# Shaping a minibinder against a Parabacteroides acyltransferase

The target is an acyltransferase from Parabacteroides, possibly a single domain of it: MFYSLFRGRVCLSLFVERGVSMSYFRNMDLGKMLLVEKGAVISALAPKSLRIGNNVKISAYSSIHVSKNYQNITGFIHIGNNVGIGEYANLGGAGGLEIGDNCIIGAYFSCHPENHNFEDKSVLIKNQGVSHKGIVIGNNCWIGAKVTILDGTKVGNSCVIAAGAVVKGEFPDHCVIGGVPARILRKY

The starting binder has 67 residues: MTREEVLEILRRQFPRIDEFTKRLIVPILEALGFSDEDIYELEREGRERGMEDVDEVMALIIEMARR

A model of the two together, with the target as the first chain:
């Protein structure tokens, strides 16, 4: 394994492997010791919209897109310190995404703070717009593989989310969370 | 146990989990309230079941936390 090392000694804190795409780099605030593994895609369309702390690993083929909508270039993704994000993760930031410190996030994680409106029966779903409540994940969380977190979800500190869960709602600190739909399996 | 002692158990029993991830697991086990006995149980069960990857270990931790 080798890195496509950035220029000079001052840039040794950013380690980017082959096939990584980083777009709108000026809108990123990256900490030290960021490792981005092969094939990952990171795009920060909105100004000052992507912040990643120190000691973060973004595993292979993961996608981090703050926004894909050129006509509404708002949103953000904030990732804290000491965070590992598994392979093939897919993170959006349209309504704001916060991930705290000291988190382990499993492979195939899906997190999109956006929801399509559908309540007006006289209008096609695609024409009713979207809502953006945001997603917050606290510190010291361990999220299993193939977890989906839906818009409007707030997960407290020190939570464990079982693999395969589909999570919507607010969960206090110190919970084991699981299922489809996810519920609190244990408080500790 | 100290954090370094827990980390050494993880290194011994789960060598295929990368070091970055092992270092993150240790404080999470503390937050879950795992006792020294729980940590030794995790080691024993991991060995008996032949667990190798982080998702298998997480499944076991969740199973144990529900007891």
């Amino acid at each position: 394994m080798f890195y496509s090392l950035f220029r000079g000694r001052v840039c040794l804190s950013l380690f980017v492997e082959r096939g990584v795409s980083m777009s709108y780099f000026r809108n990123m605030d990256l900490g030290k010791m960021l490792l981005v593994e092969k094939g990952a895609v990171i795009s920060a369309l909105a100004p000052k919209s992507l912040r990643i702390g120190n000691n973060v690993k973004i595993s292979a083929y993961s996608s981090i897109h703050v926004s894909k909508n050129y006509q509404n270039i708002t949103g953000f993704i904030h990732i804290g310190n000491n965070v590992g994000i598994g392979e093939y993760a897919n993170l959006g930031g349209a309504g704001g995404l916060e991930i705290g410190d000291n988190c382990i996030i499993g492979a195939y994680f899906s997190c999109h703070p956006e929801n399509h409106n559908f309540e007006d029966k006289s209008v096609l779903i695609k024409n009713q717009g979207v809502s953006h409540k945001g997603i917050v994940i606290g510190n010291n969380c361990w999220i299993g593989a193939k977890v989906t977190i839906l818009d409007g979800t707030k997960v407290g500190n020190s939570c464990v989310i079982a693999a395969g869960a589909v999570v919507k709602g607010e969960f206090p600190d110190h919970c084991v969370i699981g299922g489809v739909p996810a519920r609190i399996l244990r408080k500790y | 146990m100290t954090r370094e002692e827990v980390l050494e158990i993880l290194r011994r029993q789960f060598p295929r989990i990368d070091e970055f991830t092992k270092r993150l697991i240790v404080p999470i086990l503390e937050a879950l309230g795992f006792s020294d006995e729980d940590i030794y149980e995790l080691e024993r069960e991991g060995r008996e079941r032949g667990m190798e990857d982080v998702d298998e270990v997480m499944a076991l931790i969740i199973e144990m936390a529900r007891r």

The site spans neighboring strands and loops of the target, running from K57 past I104 and W142 to V160, V176 and Y188. The binder faces it mainly with helices 2 and 4. All structures and binding effects described here are computed, not measured. Each design is compared with the working design, the best one so far.

## 1. I25→F

Q: What does I25→F, in binder helix 2, do?

A: It ranks far worse. I25 rests against target W142, whereas the phenylalanine variant has no reliable predicted placement. The ring may be too bulky here.

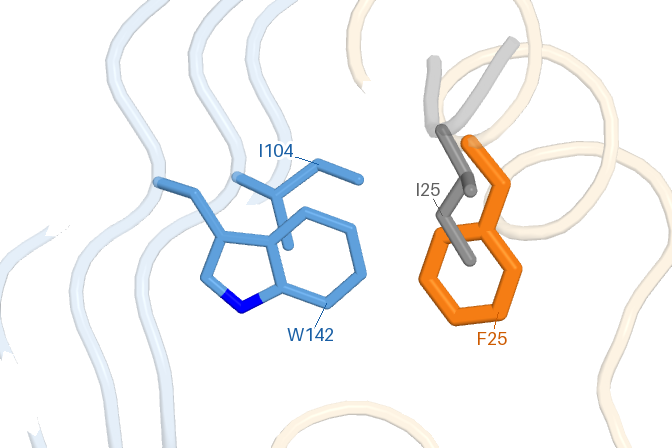
I25→F near target I104 and W142, with the old side chain gray, the new one orange and target residues blue. Each close-up shows one of several predicted models, with close polar atoms joined by dashes; only those that persist from model to model count as bonds in the text.

## 2. F20→V

Q: How does F20→V, in the same helix, fare?

A: The calculation strongly disfavors it. F20 covers target N55, V56, K57, V83 and G84. Valine probably cannot span that patch, and no convincing complex emerges.

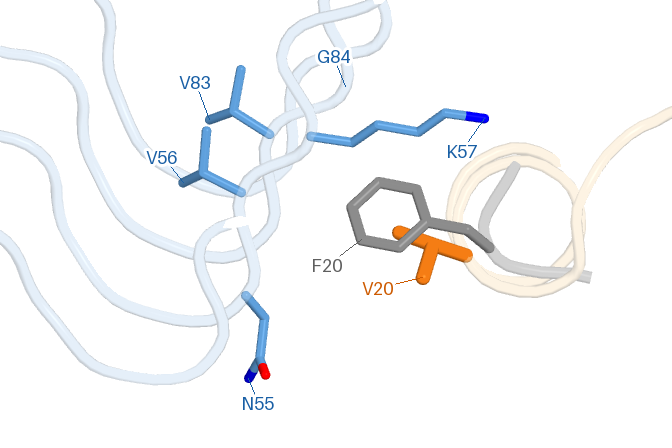
F20→V beside target N55, V56, K57, V83 and G84.

## 3. L24→Y and M58→L

Q: What follows from pairing L24→Y in helix 2 with M58→L in helix 4?

A: The pair badly underperforms in silico. Beforehand, L24 touches target N82 and I104, and M58 lies along target W142, I143 and G144. Afterward the binder's position is uncertain, and neither edit can be blamed alone.

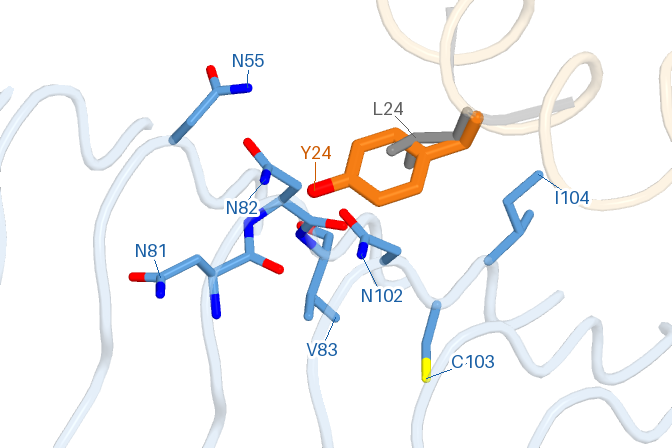
L24→Y laid onto the earlier design's pose, near target N82, N102 and I104.

## 4. M58→H

Q: What about M58→H on its own?

A: The modelled interaction gets much stronger, and the edit is kept. Histidine retains contact with target W142 and G144, trades I143 for V160 and A162, and hydrogen-bonds to the backbone of G144 and I161. Its ring can donate and accept hydrogen bonds, which plausibly suits exposed backbone amid nonpolar side chains. Binder R66 also gains contact with target V176 and L185.

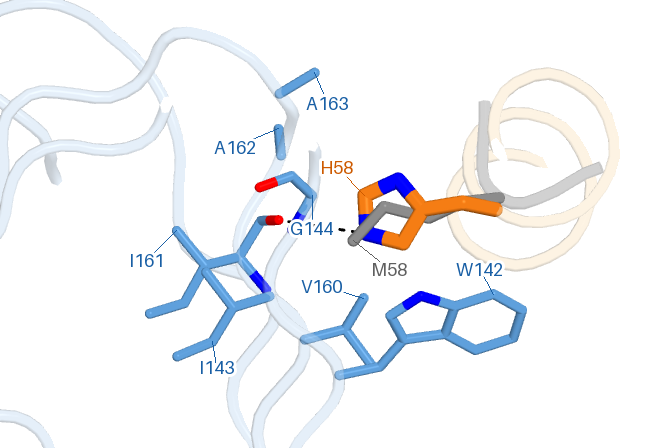
M58→H among target W142, G144, V160, I161 and A162.

## 5. I25→Y

Q: How does helix 2 respond to I25→Y?

A: This design ranks far worse. Tyrosine keeps the contact with target W142 and adds I104, so the contacts do not explain the loss. Together with the phenylalanine result, it suggests that aromatic rings fit this position poorly.

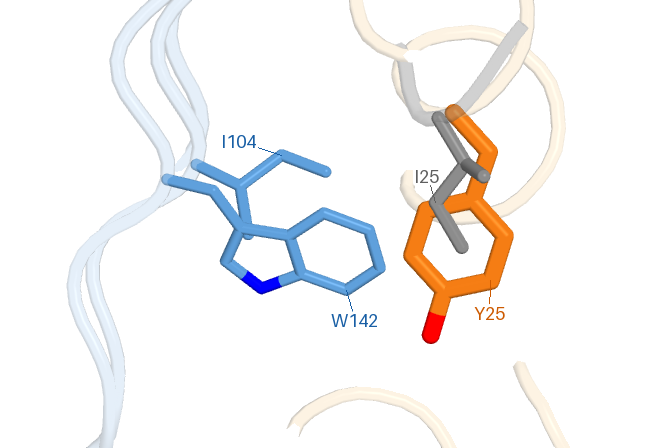
I25→Y next to target I104 and W142.

## 6. V57→Y and R66→W

Q: What happens with V57→Y and R66→W, both in helix 4?

A: Together they are predicted to be very harmful. Y57 leans on target W142, which valine only grazes. W66 keeps target L185 but loses arginine's contacts with V176 and R186, including a backbone hydrogen bond to R186. Elsewhere, binder H58 gains a hydrogen bond to the target W142 backbone, and binder F20 leaves target G84. The losses may outweigh the gains, though neither edit is isolated.

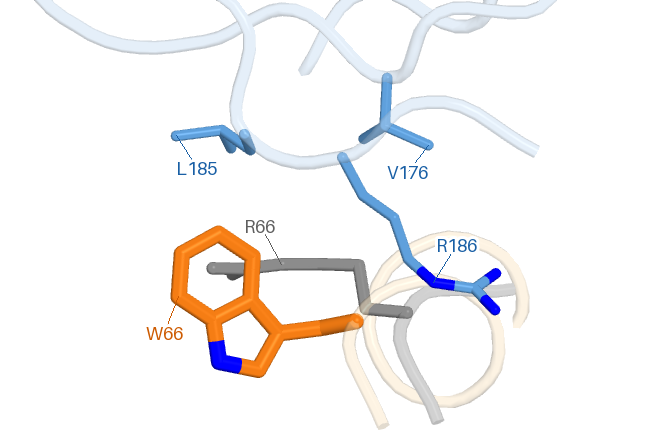
R66→W beside target V176, L185 and R186.

## 7. H58→N

Q: Where does H58→N leave the binder?

A: It ranks far below the working design. Histidine both packs against the target and bonds to its backbone at G144 and I161, while the asparagine variant cannot be placed with confidence. Asparagine can also form hydrogen bonds, so the ring's shape and reach probably matter.

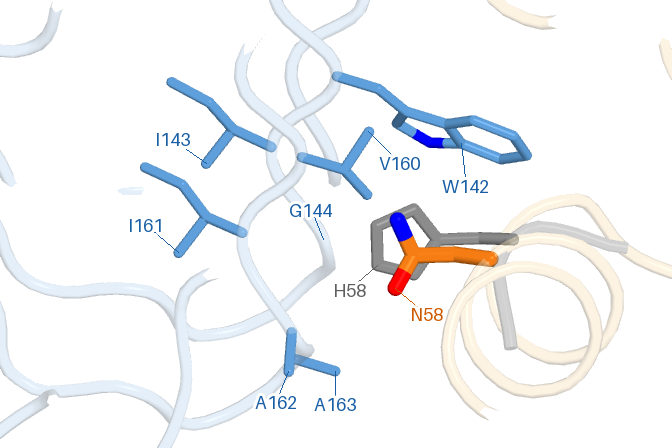
H58→N among target W142, G144, I161 and A162.

## 8. L24→A

Q: What is the effect of L24→A in helix 2?

A: The modelled interaction gets weaker. Leucine touches target N82, V83 and I104, of which alanine keeps only I104. Backbone hydrogen bonds appear from binder A24 to target N102 and from binder P27 to target N140, while binder R66 loses target V176. The new bonds apparently fail to repay the lost packing.

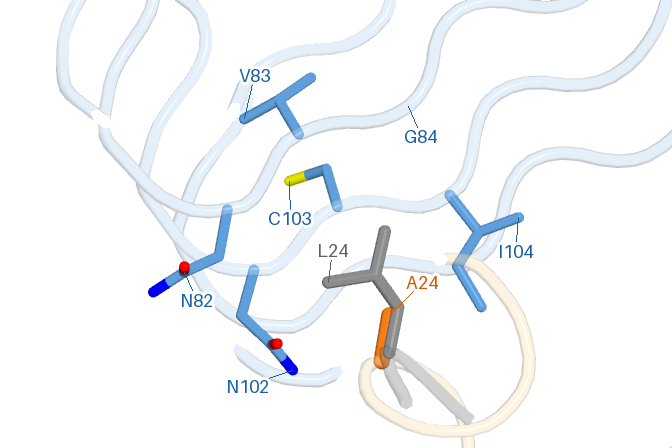
L24→A near target N82, V83, N102 and I104.

## 9. P27→I and R66→M

Q: How do P27→I in helix 2 and R66→M in helix 4 perform together?

A: They are favored by the calculation, and both join the working design. Proline has no lasting contact, whereas I27 reaches target N102. M66 preserves arginine's packing against target V176, L185 and R186 and its backbone hydrogen bond to R186. The added contact or a more regular helix might help, but the credit cannot be divided.

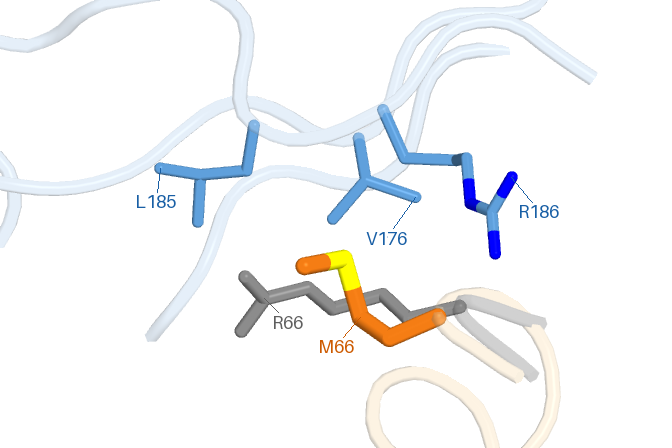
R66→M alongside target V176, L185 and R186.

## 10. L24→I and A31→S

Q: What do L24→I and A31→S do in helix 2?

A: The ranking is essentially unchanged, and neither is kept. Like leucine, I24 meets target N82, V83, N102 and I104. S31 stays against target N140 and adds a hydrogen bond to S158, while binder I25 gains target I104. These additions bring no net predicted benefit.

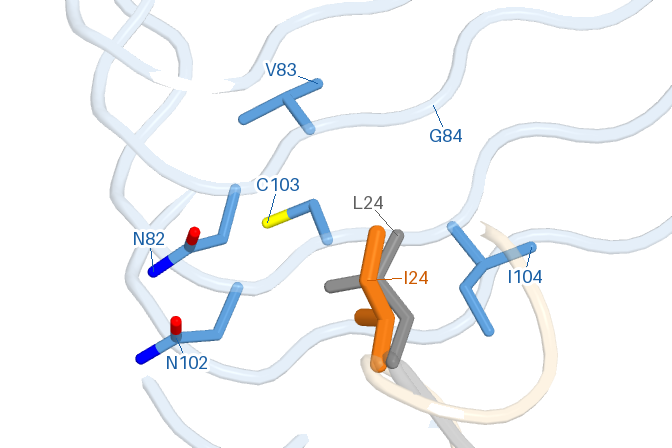
L24→I beside target N82, V83, N102 and I104.

## 11. L24→S and H58→T

Q: What if L24→S and H58→T put a hydroxyl on each contacting helix?

A: The design is heavily disfavored in silico. No dependable complex is predicted once leucine's packing around target I104 and histidine's bonds to target G144 and I161 are removed. Both replacements may be too short, though their effects cannot be separated.

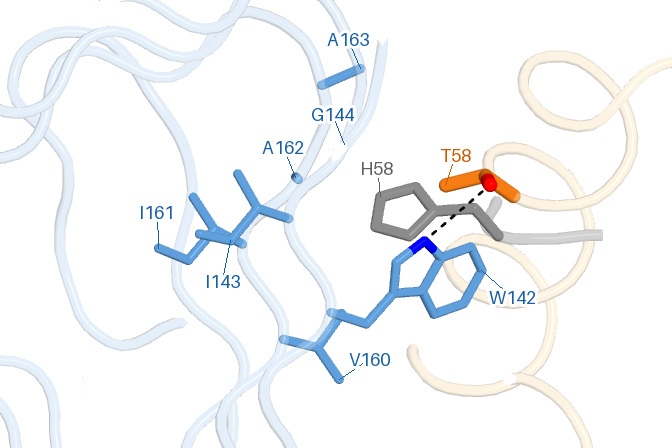
H58→T among target W142, G144, I161 and A162.

## 12. A65→L

Q: How does A65→L, late in helix 4, compare?

A: It outperforms the working design in silico and is carried forward. Alanine only brushes target V176 and R186. Leucine settles against V160, V176 and Y188, with a backbone hydrogen bond to R186, and likely fills nonpolar space that alanine leaves open. Binder I28 also gains target N102.

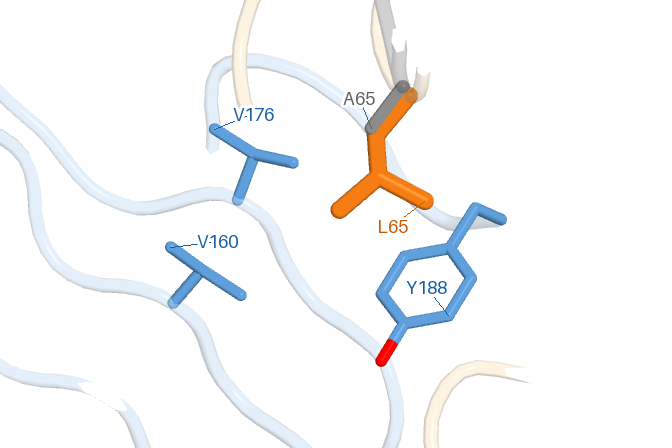
A65→L with target V160, V176 and Y188.

## 13. I62→V

Q: What comes of I62→V, a helical turn earlier?

A: It is predicted to be harmless, but is not adopted. Isoleucine presses against target V160, A162 and V176, which valine merely skims. Close packing here seems dispensable in this design.

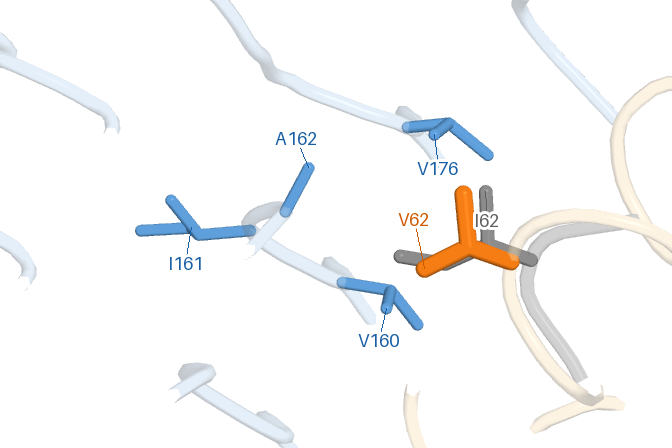
I62→V near target V160, A162 and V176.

## 14. D18→A

Q: What does D18→A do in the loop before helix 2?

A: The modelled interaction gets far weaker. D18 forms a salt bridge with target K57, which alanine cannot make, and the variant has no trustworthy placement. The charge pair probably anchors this edge of the interface.

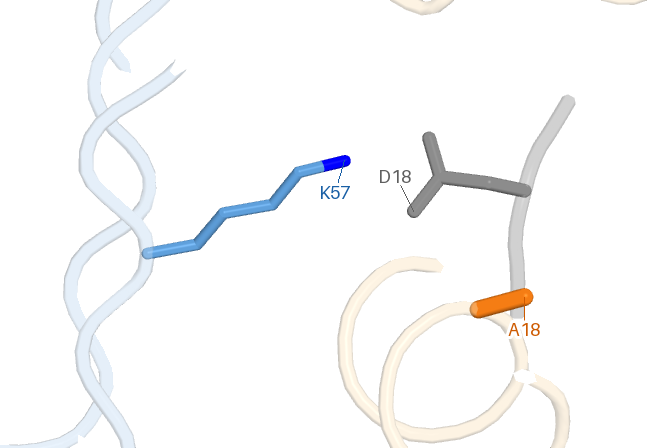
D18→A beside target K57.

## 15. I28→V

Q: How does I28→V in helix 2 rank?

A: It comes out about level, so I28 stays. Valine holds target I104 and W142 but gives up N102 and C103. Binder I25 gains target I104, while binder F20 and L32 lose target G84 and Y188, respectively. The retained nonpolar contacts may be the ones that matter.

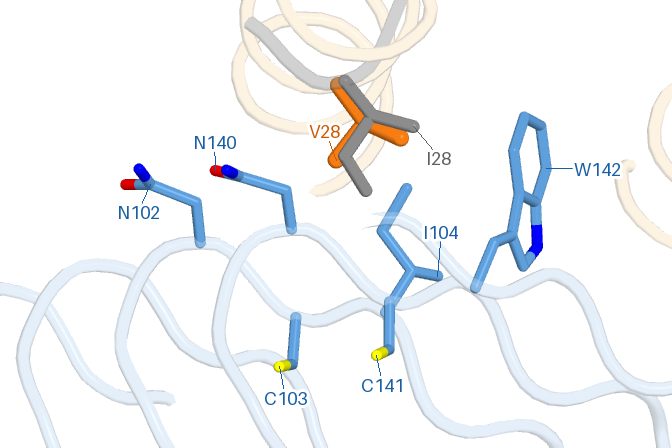
I28→V near target N102, C103, I104 and W142.

## 16. I28→F and I62→M

Q: What results from I28→F in helix 2 with I62→M in helix 4?

A: The calculation shows no clear preference, and the working design stands. F28 keeps target I104 and W142 while exchanging N102 and C103 for N140 and C141. M62 keeps target V160 and A162 but loses V176. Binder I27 gains target N82, binder F20 loses target V83 and G84, and binder L32 loses target V160. Both positions seem adaptable, although opposing effects could cancel.

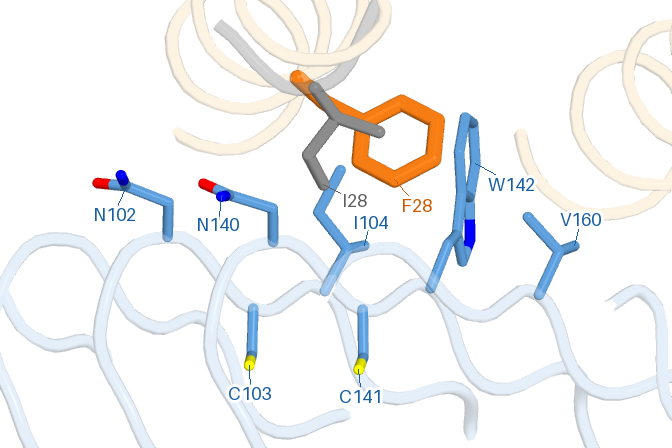
I28→F among target I104, N140, C141 and W142.

## What this target wants

Design 12 is the best overall, carrying M58→H, P27→I, R66→M and A65→L. It ranks far better than the start, and its interface is confidently predicted.

Its sequence is: MTREEVLEILRRQFPRIDEFTKRLIVIILEALGFSDEDIYELEREGRERGMEDVDEVHALIIEMLMR

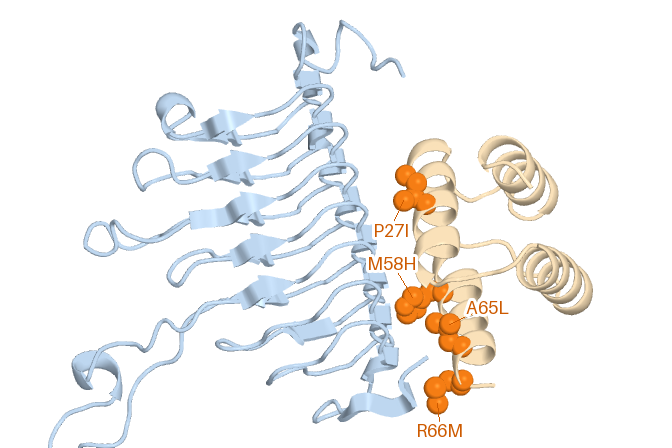
The whole final complex, with the target pale blue, the binder pale orange and side chains that differ from the start as orange spheres.

Around binder helix 2, the predictions favor aspartate at 18 opposite target K57, phenylalanine at 20, and medium-sized aliphatic side chains at 24 and 25 against target I104 and W142. In helix 4, they favor histidine at 58, bonding to the target backbone at G144 and I161, and leucine at 65 against target V160, V176 and Y188. Binder I27 and M66 are favored as a pair, while positions 28 and 62 tolerate the nonpolar alternatives tried.

The predictions argue against removing the charge at 18, shrinking 20 or 24, placing an aromatic ring at 25, replacing histidine at 58, or combining tyrosine at 57 with tryptophan at 66.